The target is a paired amphipathic helix protein from Trifolieae, possibly a single domain of it.

Target sequence: MKRIYADRPVIDHAYVSEYMHKLKDRFLNAPHVFPSFINIVSSYLHGEKSFDVVIREVGLLFEGNGDDLIDELNNWFSS

Starting antibody Fv, numbered sequentially along each chain: VH: EVQLVESGGGLVQPKGSLKLSCAASGFTLSRRYMNWVRQAPGKGLEWVARITSIYVDYVTYYADSVKDRFTISRDDSQSMLYLQMNNLKTEDTAMYYCVRTTPPYWGQGTSVTVSS VL: DIQMTQSPASLSASVGETVTITCRASGNIYSFVAWFQQKQGKSPQLLVYNTNKLGDGVPSRFSGSGSGTQYSLKINSLQPEDFGSYYCQHNSLSSITFGGGTKLEIK

Computed backbone of the complex, before any changes:
Amino acid sequence: MKRIYADRPVIDHAYVSEYMHKLKDRFLNAPHVFPSFINIVSSYLHGEKSFDVVIREVGLLFEGNGDDLIDELNNWFSS
Amino acid sequence: EVQLVESGGGLVQPKGSLKLSCAASGFTLSRRYMNWVRQAPGKGLEWVARITSIYVDYVTYYADSVKDRFTISRDDSQSMLYLQMNNLKTEDTAMYYCVRTTPPYWGQGTSVTVSS
Amino acid sequence: DIQMTQSPASLSASVGETVTITCRASGNIYSFVAWFQQKQGKSPQLLVYNTNKLGDGVPSRFSGSGSGTQYSLKINSLQPEDFGSYYCQHNSLSSITFGGGTKLEIK
Repeated sequence: MKRIYADRPVIDHAYVSEYMHKLKDRFLNAPHVFPSFINIVSSYLHGEKSFDVVIREVGLLFEGNGDDLIDELNNWFSS
Repeated sequence: EVQLVESGGGLVQPKGSLKLSCAASGFTLSRRYMNWVRQAPGKGLEWVARITSIYVDYVTYYADSVKDRFTISRDDSQSMLYLQMNNLKTEDTAMYYCVRTTPPYWGQGTSVTVSS
Repeated sequence: DIQMTQSPASLSASVGETVTITCRASGNIYSFVAWFQQKQGKSPQLLVYNTNKLGDGVPSRFSGSGSGTQYSLKINSLQPEDFGSYYCQHNSLSSITFGGGTKLEIK
């Protein structure tokens, strides 16, 4: 099986902190979302899942209540 | 300057077909969940159909009342959303709205009348 | 599937009064509730999203609140232009669910 990733963008701490703040605020009353998001992103950072798989899992996790947050994540990785 | 402009409504006989269109501008259509919502005269709002975004593979969902008769689709290159309505019934008579879910935005609607 | 029960179905109030409209969900909807105003002959217009966030250009006399299964729209100091119908809405992965609506008549 081929590894489907080779290069990953550098993620700085300031960007991650601001995104995590927005995510926590959006899903304040759905507390399961933040831990699940961290688990999904961890799988990407450890090379277990491709970016495409991660985006899809995040999309399903947000259940249509985070289209803008997914756009931001996708645009960030594409730049 | 988001705009959603519906068209294609009209008068049609029972068991007939009609295709509604929604022209979208001011945002990237493929990256948003899109819906059709209808409102029968003097009645409340009823969700009809949904197509998800490119991020979750454009999955479609339908209200039970229209399942197997209506098909939602999109043409992202033309920034168009569609609703193909087949085997129409008088209870499908309504104003049909094109609706973006997040952030919410509603078109002005297009009227469909199903009458013999 | 989540059902939204909106009350009251109709309401009469005077200019300057404060009114509250409620929606109750059949299960936890995680505060993903929006409120819309619809004037006769017009499409619905956003008032509040995510329970308590005001839409752009919406007067501050509108406010939303709630959590879990119970949510409310409050209109302080009613104005003549507030006449119309109000709907709550919940968004999930598969669908949108609307409350049955509240017709607000100003006396």

All structures and all changes in binding described here come from prediction, and none from measurement.

The interface of the VL F32E variant is predicted to be far worse than that of the starting design. VL F32, in CDR-L1, lies against target F27 on a helix and target N65 in a loop. With glutamate there, the complex cannot be modelled reliably, so there are no new contacts to interpret. A plausible reading is that this spot needs a nonpolar surface, which a flexible, charged side chain cannot supply. The starting design remains the running best.

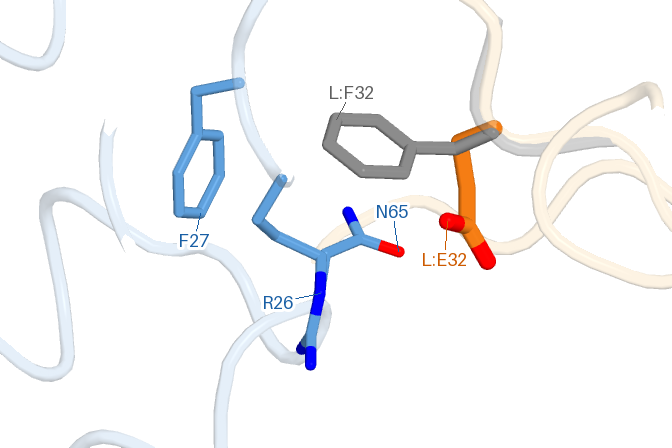
VL F32E near target R26, F27 and N65, with the variant overlaid on the earlier design's pose, the old side chain in gray, the new one in orange and target residues in blue. Throughout, dashed lines are the polar contacts of just the one model drawn; the text follows the consensus of the predictions, so the two can differ.

For VH D57Y/VL L93N, predicted binding moves in neither direction. VH D57, in CDR-H2, forms a salt bridge with target R56, and tyrosine keeps contact with that arginine without the charge pairing. At VL 93, in CDR-L3, asparagine does what leucine does: it rests against target E63 while the two backbones hydrogen bond. Both positions may be tolerant, although a gain at one could be hiding a loss at the other. Neither change is kept.

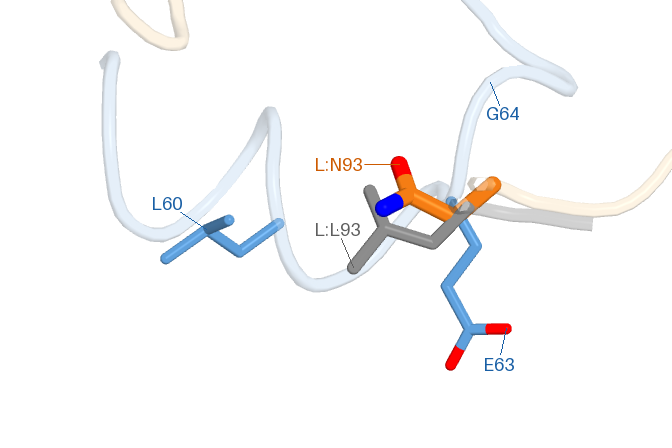
VL L93N with target L60, E63 and G64.

The modelled interaction of the VL L93G variant gains strength over the running best. Glycine preserves the backbone hydrogen bond to target E63 and gives up the side-chain contact with it. Nearby, VL Y30 loses touch with target H32. These losses do not explain the gain, though they suggest that the useful part of VL 93 is its main chain, and that a large nonpolar side chain adds nothing beside the glutamate. VL G93 is carried forward.

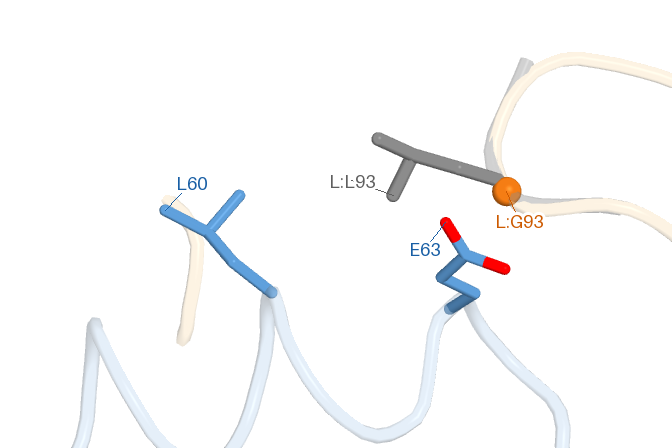
VL L93G with target L60 and E63.

The VL G93A variant, set against the running best, is expected to bind about equally well. The added methyl group restores some contact with target E63, and the backbone hydrogen bond persists. Since alanine serves as well as glycine, the advantage over leucine probably comes from small size more than from the unusual backbone freedom of glycine. The running best keeps VL G93.

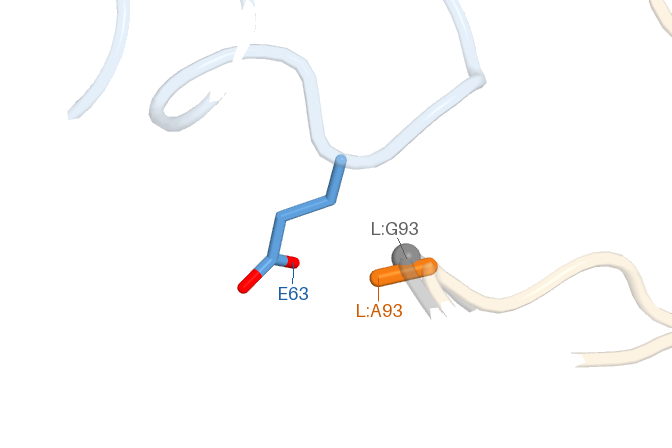
VL G93A beside target E63.

With VL F32E, now made on the design that carries VL G93, the predicted interface is worse than that of the running best. This time the complex can be modelled, and the glutamate only grazes target N65 and has no contact with target F27. VL S31 also loses its hydrogen bond to target N29. Other contacts appear, with VH T102 against target N65, VL Y30 against target H32 and VL N91 bonding to the backbone of target E63, but they apparently cannot make up for the missing ring. VL F32 stays.

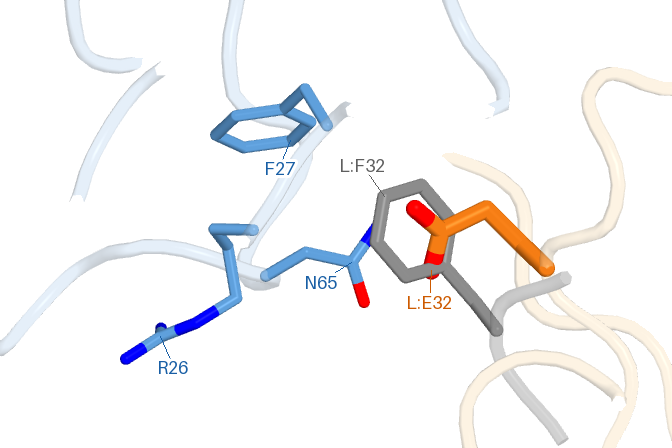
VL F32E with target R26, F27 and N65.

VL Y30E leaves computed binding about where it is. This CDR-L1 residue touches target A30, in a loop, and glutamate does so just as tyrosine does, while VH T102 picks up contact with target N65. The same acid that is costly at VL 32 is harmless here, which suggests that VL 30 is a peripheral position with no particular need for a ring. The change is not adopted.

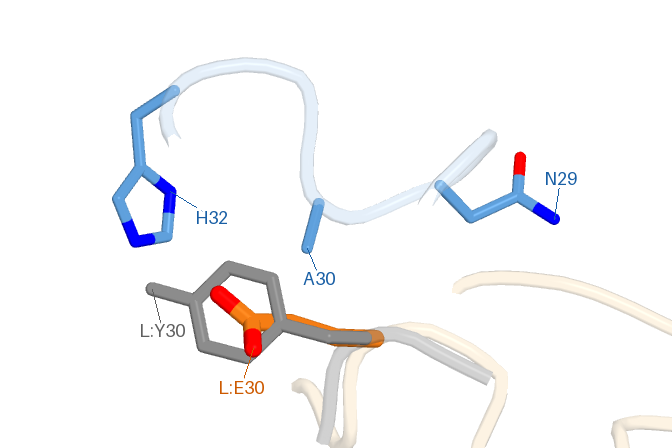
VL Y30E with target N29, A30 and H32.

The predicted interaction of the VH Y33S variant loses strength against the running best. VH Y33, in CDR-H1, covers target G64 and D67 in the loop that runs from E63 to D67, and it also makes a backbone hydrogen bond to D67. Serine keeps that bond and adds its own to D67, and VH P103 comes up against target D68, but the ring's close fit on the loop is gone. A glycine leaves the target's backbone exposed for a flat side chain to lie on, and a small polar group seems a poor substitute. VH Y33 is retained.

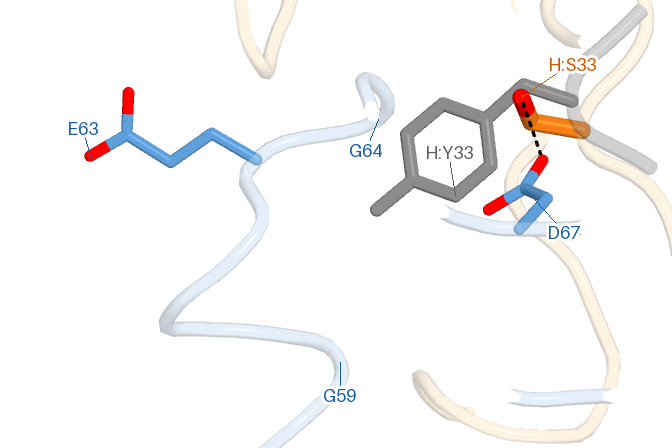
VH Y33S with target G59, E63, G64 and D67.

The VH Y33R variant is predicted to be a far weaker binder than the running best. Its contacts look attractive: arginine still touches target G64, keeps the backbone hydrogen bond and forms a salt bridge with target D67, while VL F32 gains contact with target R26. Only the packing on D67 is lost, and the contacts alone do not account for so large a drop. Taken with serine, the result suggests that the shape of the tyrosine matters more than a polar partner for D67, and that stripping water from a charged group here may cost more than the salt bridge returns. The running best is unchanged.

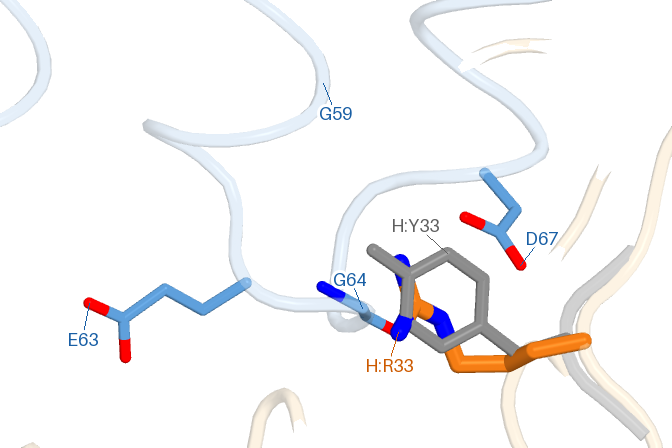
VH Y33R with target G59, E63, G64 and D67.

VL F32D gives a modelled interface that is worse than that of the running best. Aspartate is shorter than glutamate and holds no lasting contact with the target, leaving target F27 and N65 without the phenyl ring. As with glutamate, VH T102 meets target N65, VL Y30 meets target H32 and VL N91 bonds to the backbone of target E63, again without rescuing the variant. Both acids thus point to a need for nonpolar packing, despite the nearby positive charge of target R26. VL F32 remains in place.

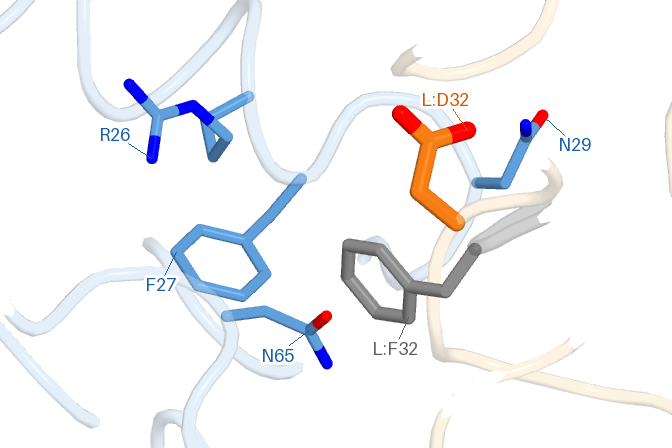
VL F32D with target R26, F27, N29 and N65.

For VL N50F, predicted binding goes up. VL N50, in CDR-L2, only brushes target R26, whereas phenylalanine sits against both R26 and target N65, spanning a helix and the neighboring loop. Aromatic rings pair well with the flat guanidinium group and long aliphatic stem of arginine, so the gain probably comes from filling space that asparagine leaves underused. VL F50 joins VL G93 in the running best.

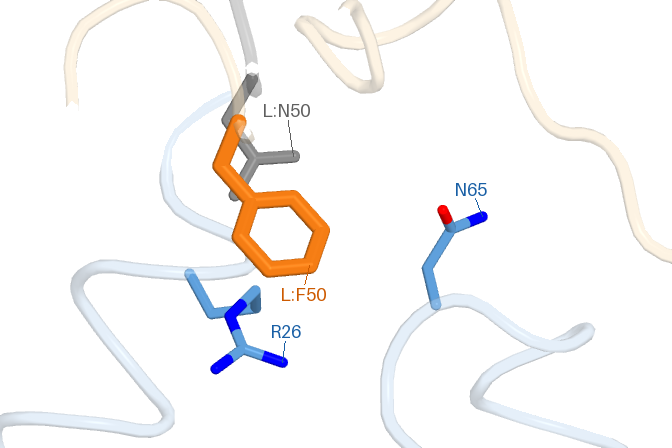
VL N50F with target R26 and N65.

The computed interaction of the VL N91D variant loses a great deal of strength against the running best. VL N91, in CDR-L3, hydrogen bonds to the backbone of target G64 and to target N65. With aspartate, the prediction settles on no dependable arrangement of the complex, so the cause has to be inferred. The two side chains are nearly the same shape, but aspartate cannot donate a hydrogen bond, and it brings a negative charge to a loop that already carries target E63 and D67. VL N91 is kept.

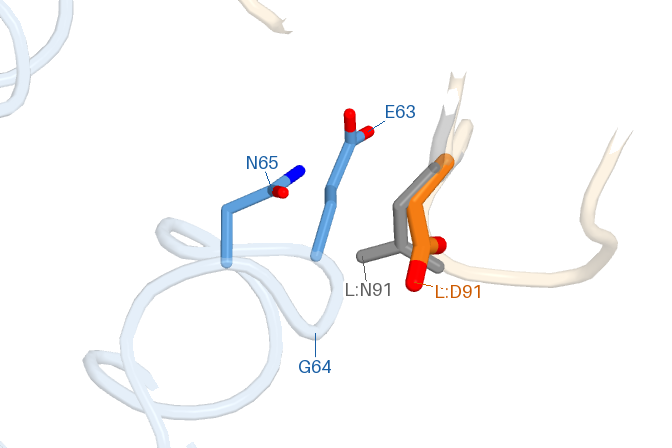
VL N91D near target E63, G64 and N65, with the variant overlaid on the earlier design's pose.

Set against the running best, the VH R32Y variant is an equivalent binder in the prediction. VH R32, in CDR-H1, lies along target D67 and D71 and forms a salt bridge with D71. Tyrosine replaces that bridge with a hydrogen bond and extends its contact to target D68. Elsewhere, VH Y55 gains a hydrogen bond to target N74, VH T102 touches target N65, and VL Y30 loses contact with target N29. Broader packing appears to offset the lost charge pair, so this acidic patch does not seem to demand a positive residue at VH 32. The running best stays as it is.

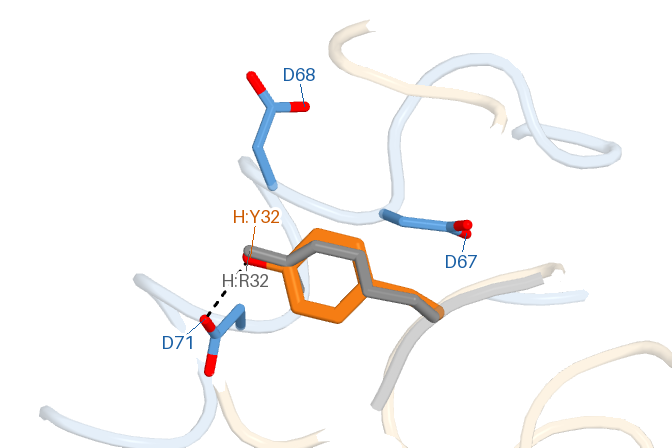
VH R32Y with target D67, D68 and D71.

The predicted interface for VL F50Y is about as good as that of the running best. Tyrosine still lies against target R26 and adds a hydrogen bond to it, but no longer packs on target N65. Backbone hydrogen bonds are also lost between VH Y33 and target D67, and between VL N91 and target G64 and N65. The gains and losses seem to cancel, and the feature both residues share, a ring against R26, is probably what this position needs. VL F50 is retained.

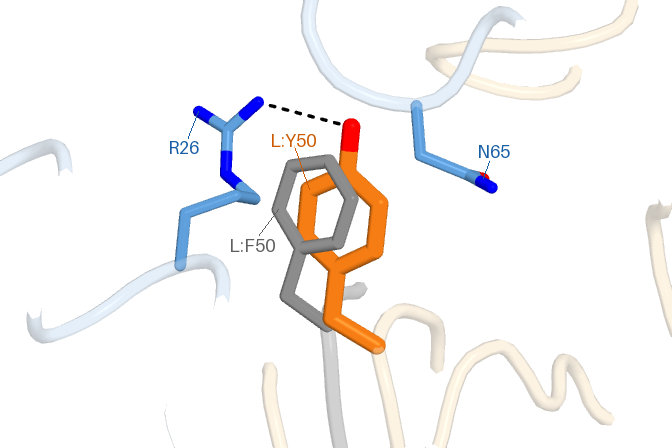
VL F50Y with target R26 and N65.

With VH R32Y/Y55F, predicted binding rises. VH Y32 again touches target D67, D68 and D71 and hydrogen bonds to D71, and VH T102 again meets target N65. At VH 55, in CDR-H2, phenylalanine keeps the contacts of tyrosine with target I55, I70 and N74, all on helices, but lacks the hydroxyl that bonds to D71.

Because VH R32Y alone is neutral, removing that hydroxyl is what makes the difference, at least when VH Y32 is present. A wholly nonpolar ring may suit the isoleucines better, with VH Y32 still providing D71 a partner. VH Y55F is not tested alone, so the two changes may depend on each other. Both are carried forward.

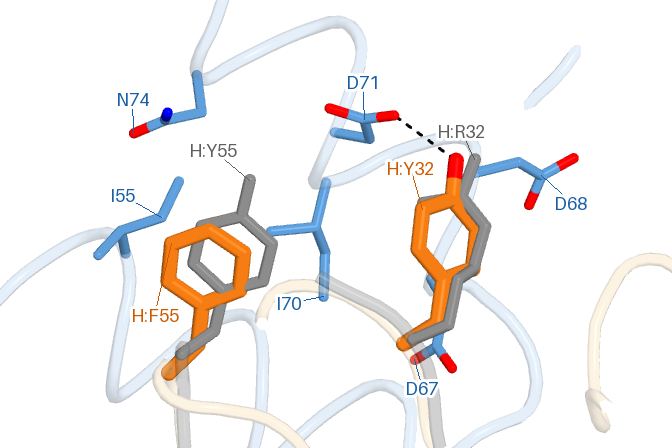
VH R32Y/Y55F with target I55, D67, D68, I70, D71 and N74.

The modelled interaction of the VH F55Y/VL N91L variant is far weaker than that of the running best. The restored VH Y55 still lies on target I55 and I70, and it hydrogen bonds to target N74 instead of packing on it. VL L91 makes only glancing contact with target N65, the hydrogen bonds of asparagine to target G64 and N65 are gone, and VL F50 also loses contact with N65.

This variant differs from the earlier VH R32Y variant only by VL N91L, and that one shows no such collapse, so the leucine probably accounts for much of the drop. With both an acid and a nonpolar residue faring badly, VL 91 appears to need the neutral, hydrogen-bonding amide. Neither change is kept.

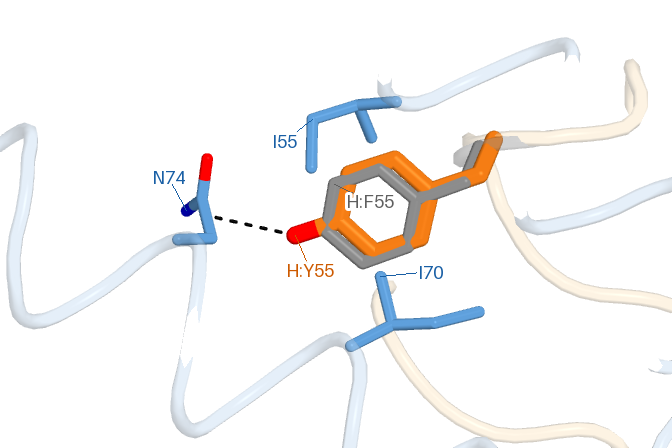
VH F55Y with target I55, I70 and N74.

The VH T102N variant is expected to bind more weakly than the running best. VH T102, in CDR-H3, hydrogen bonds to the backbone of target G64 and rests against target N65. Asparagine keeps both interactions and adds a hydrogen bond to N65, so the contacts do not explain the loss. The compact, branched threonine may simply fit better against this closely surrounded loop. VH T102 stays.

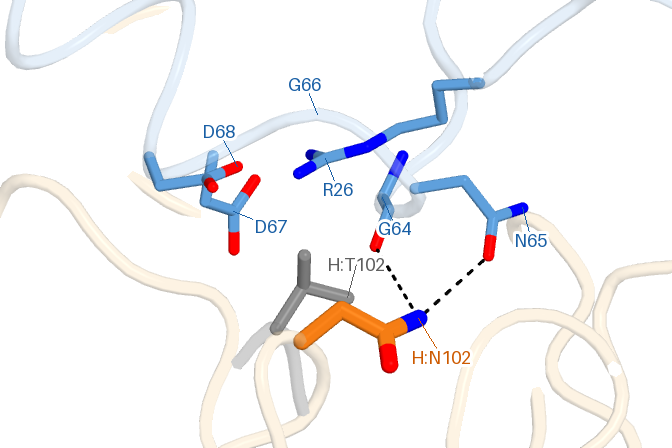
VH T102N with target R26, G64, N65, G66, D67 and D68.

The best design overall carries VH R32Y/Y55F and VL N50F/L93G. It is predicted to bind far better than the starting design, and its interface is modelled with confidence.

Final sequences: VH: EVQLVESGGGLVQPKGSLKLSCAASGFTLSRYYMNWVRQAPGKGLEWVARITSIFVDYVTYYADSVKDRFTISRDDSQSMLYLQMNNLKTEDTAMYYCVRTTPPYWGQGTSVTVSS VL: DIQMTQSPASLSASVGETVTITCRASGNIYSFVAWFQQKQGKSPQLLVYFTNKLGDGVPSRFSGSGSGTQYSLKINSLQPEDFGSYYCQHNSGSSITFGGGTKLEIK

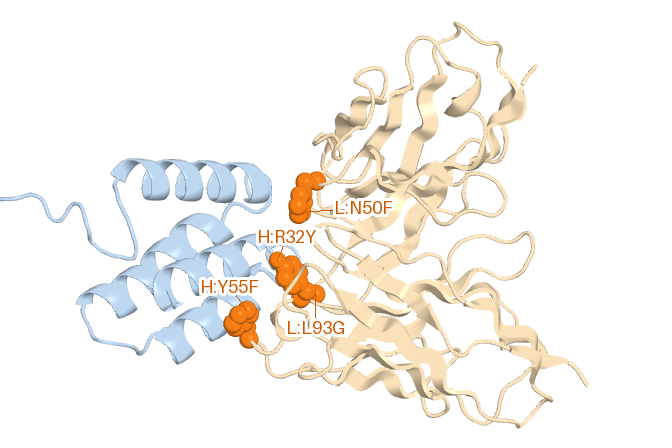
The whole final complex, with the target in pale blue, the binder in pale orange and the side chains that differ from the start as orange spheres.

The predictions favor a binder that grips the target's E63 to D67 loop with neutral hydrogen-bonding groups and sets aromatic rings on and around it. On the loop, they favor asparagine at VL 91 for target G64 and N65, threonine at VH 102 for the G64 backbone, and tyrosine at VH 33 over G64 and D67. VL 93 does best as glycine or alanine, with its backbone bonded to target E63. On the helices, they favor phenylalanine at VL 32 against target F27, phenylalanine or tyrosine at VL 50 against target R26, and phenylalanine at VH 55 on target I55 and I70, together with tyrosine at VH 32 along target D67, D68 and D71.

The final model also has salt bridges from VH R31 to target D71, VH D57 to target R56 and VL K53 to target D25, but no variant tests any of these alone. VL 30 appears tolerant. The predictions argue against acids at VL 32 and VL 91, leucine at VL 91 and VL 93, serine or arginine at VH 33, and asparagine at VH 102. Although much of this site is acidic, they give no reason to trade a well-fitted ring for an extra salt bridge or hydrogen bond.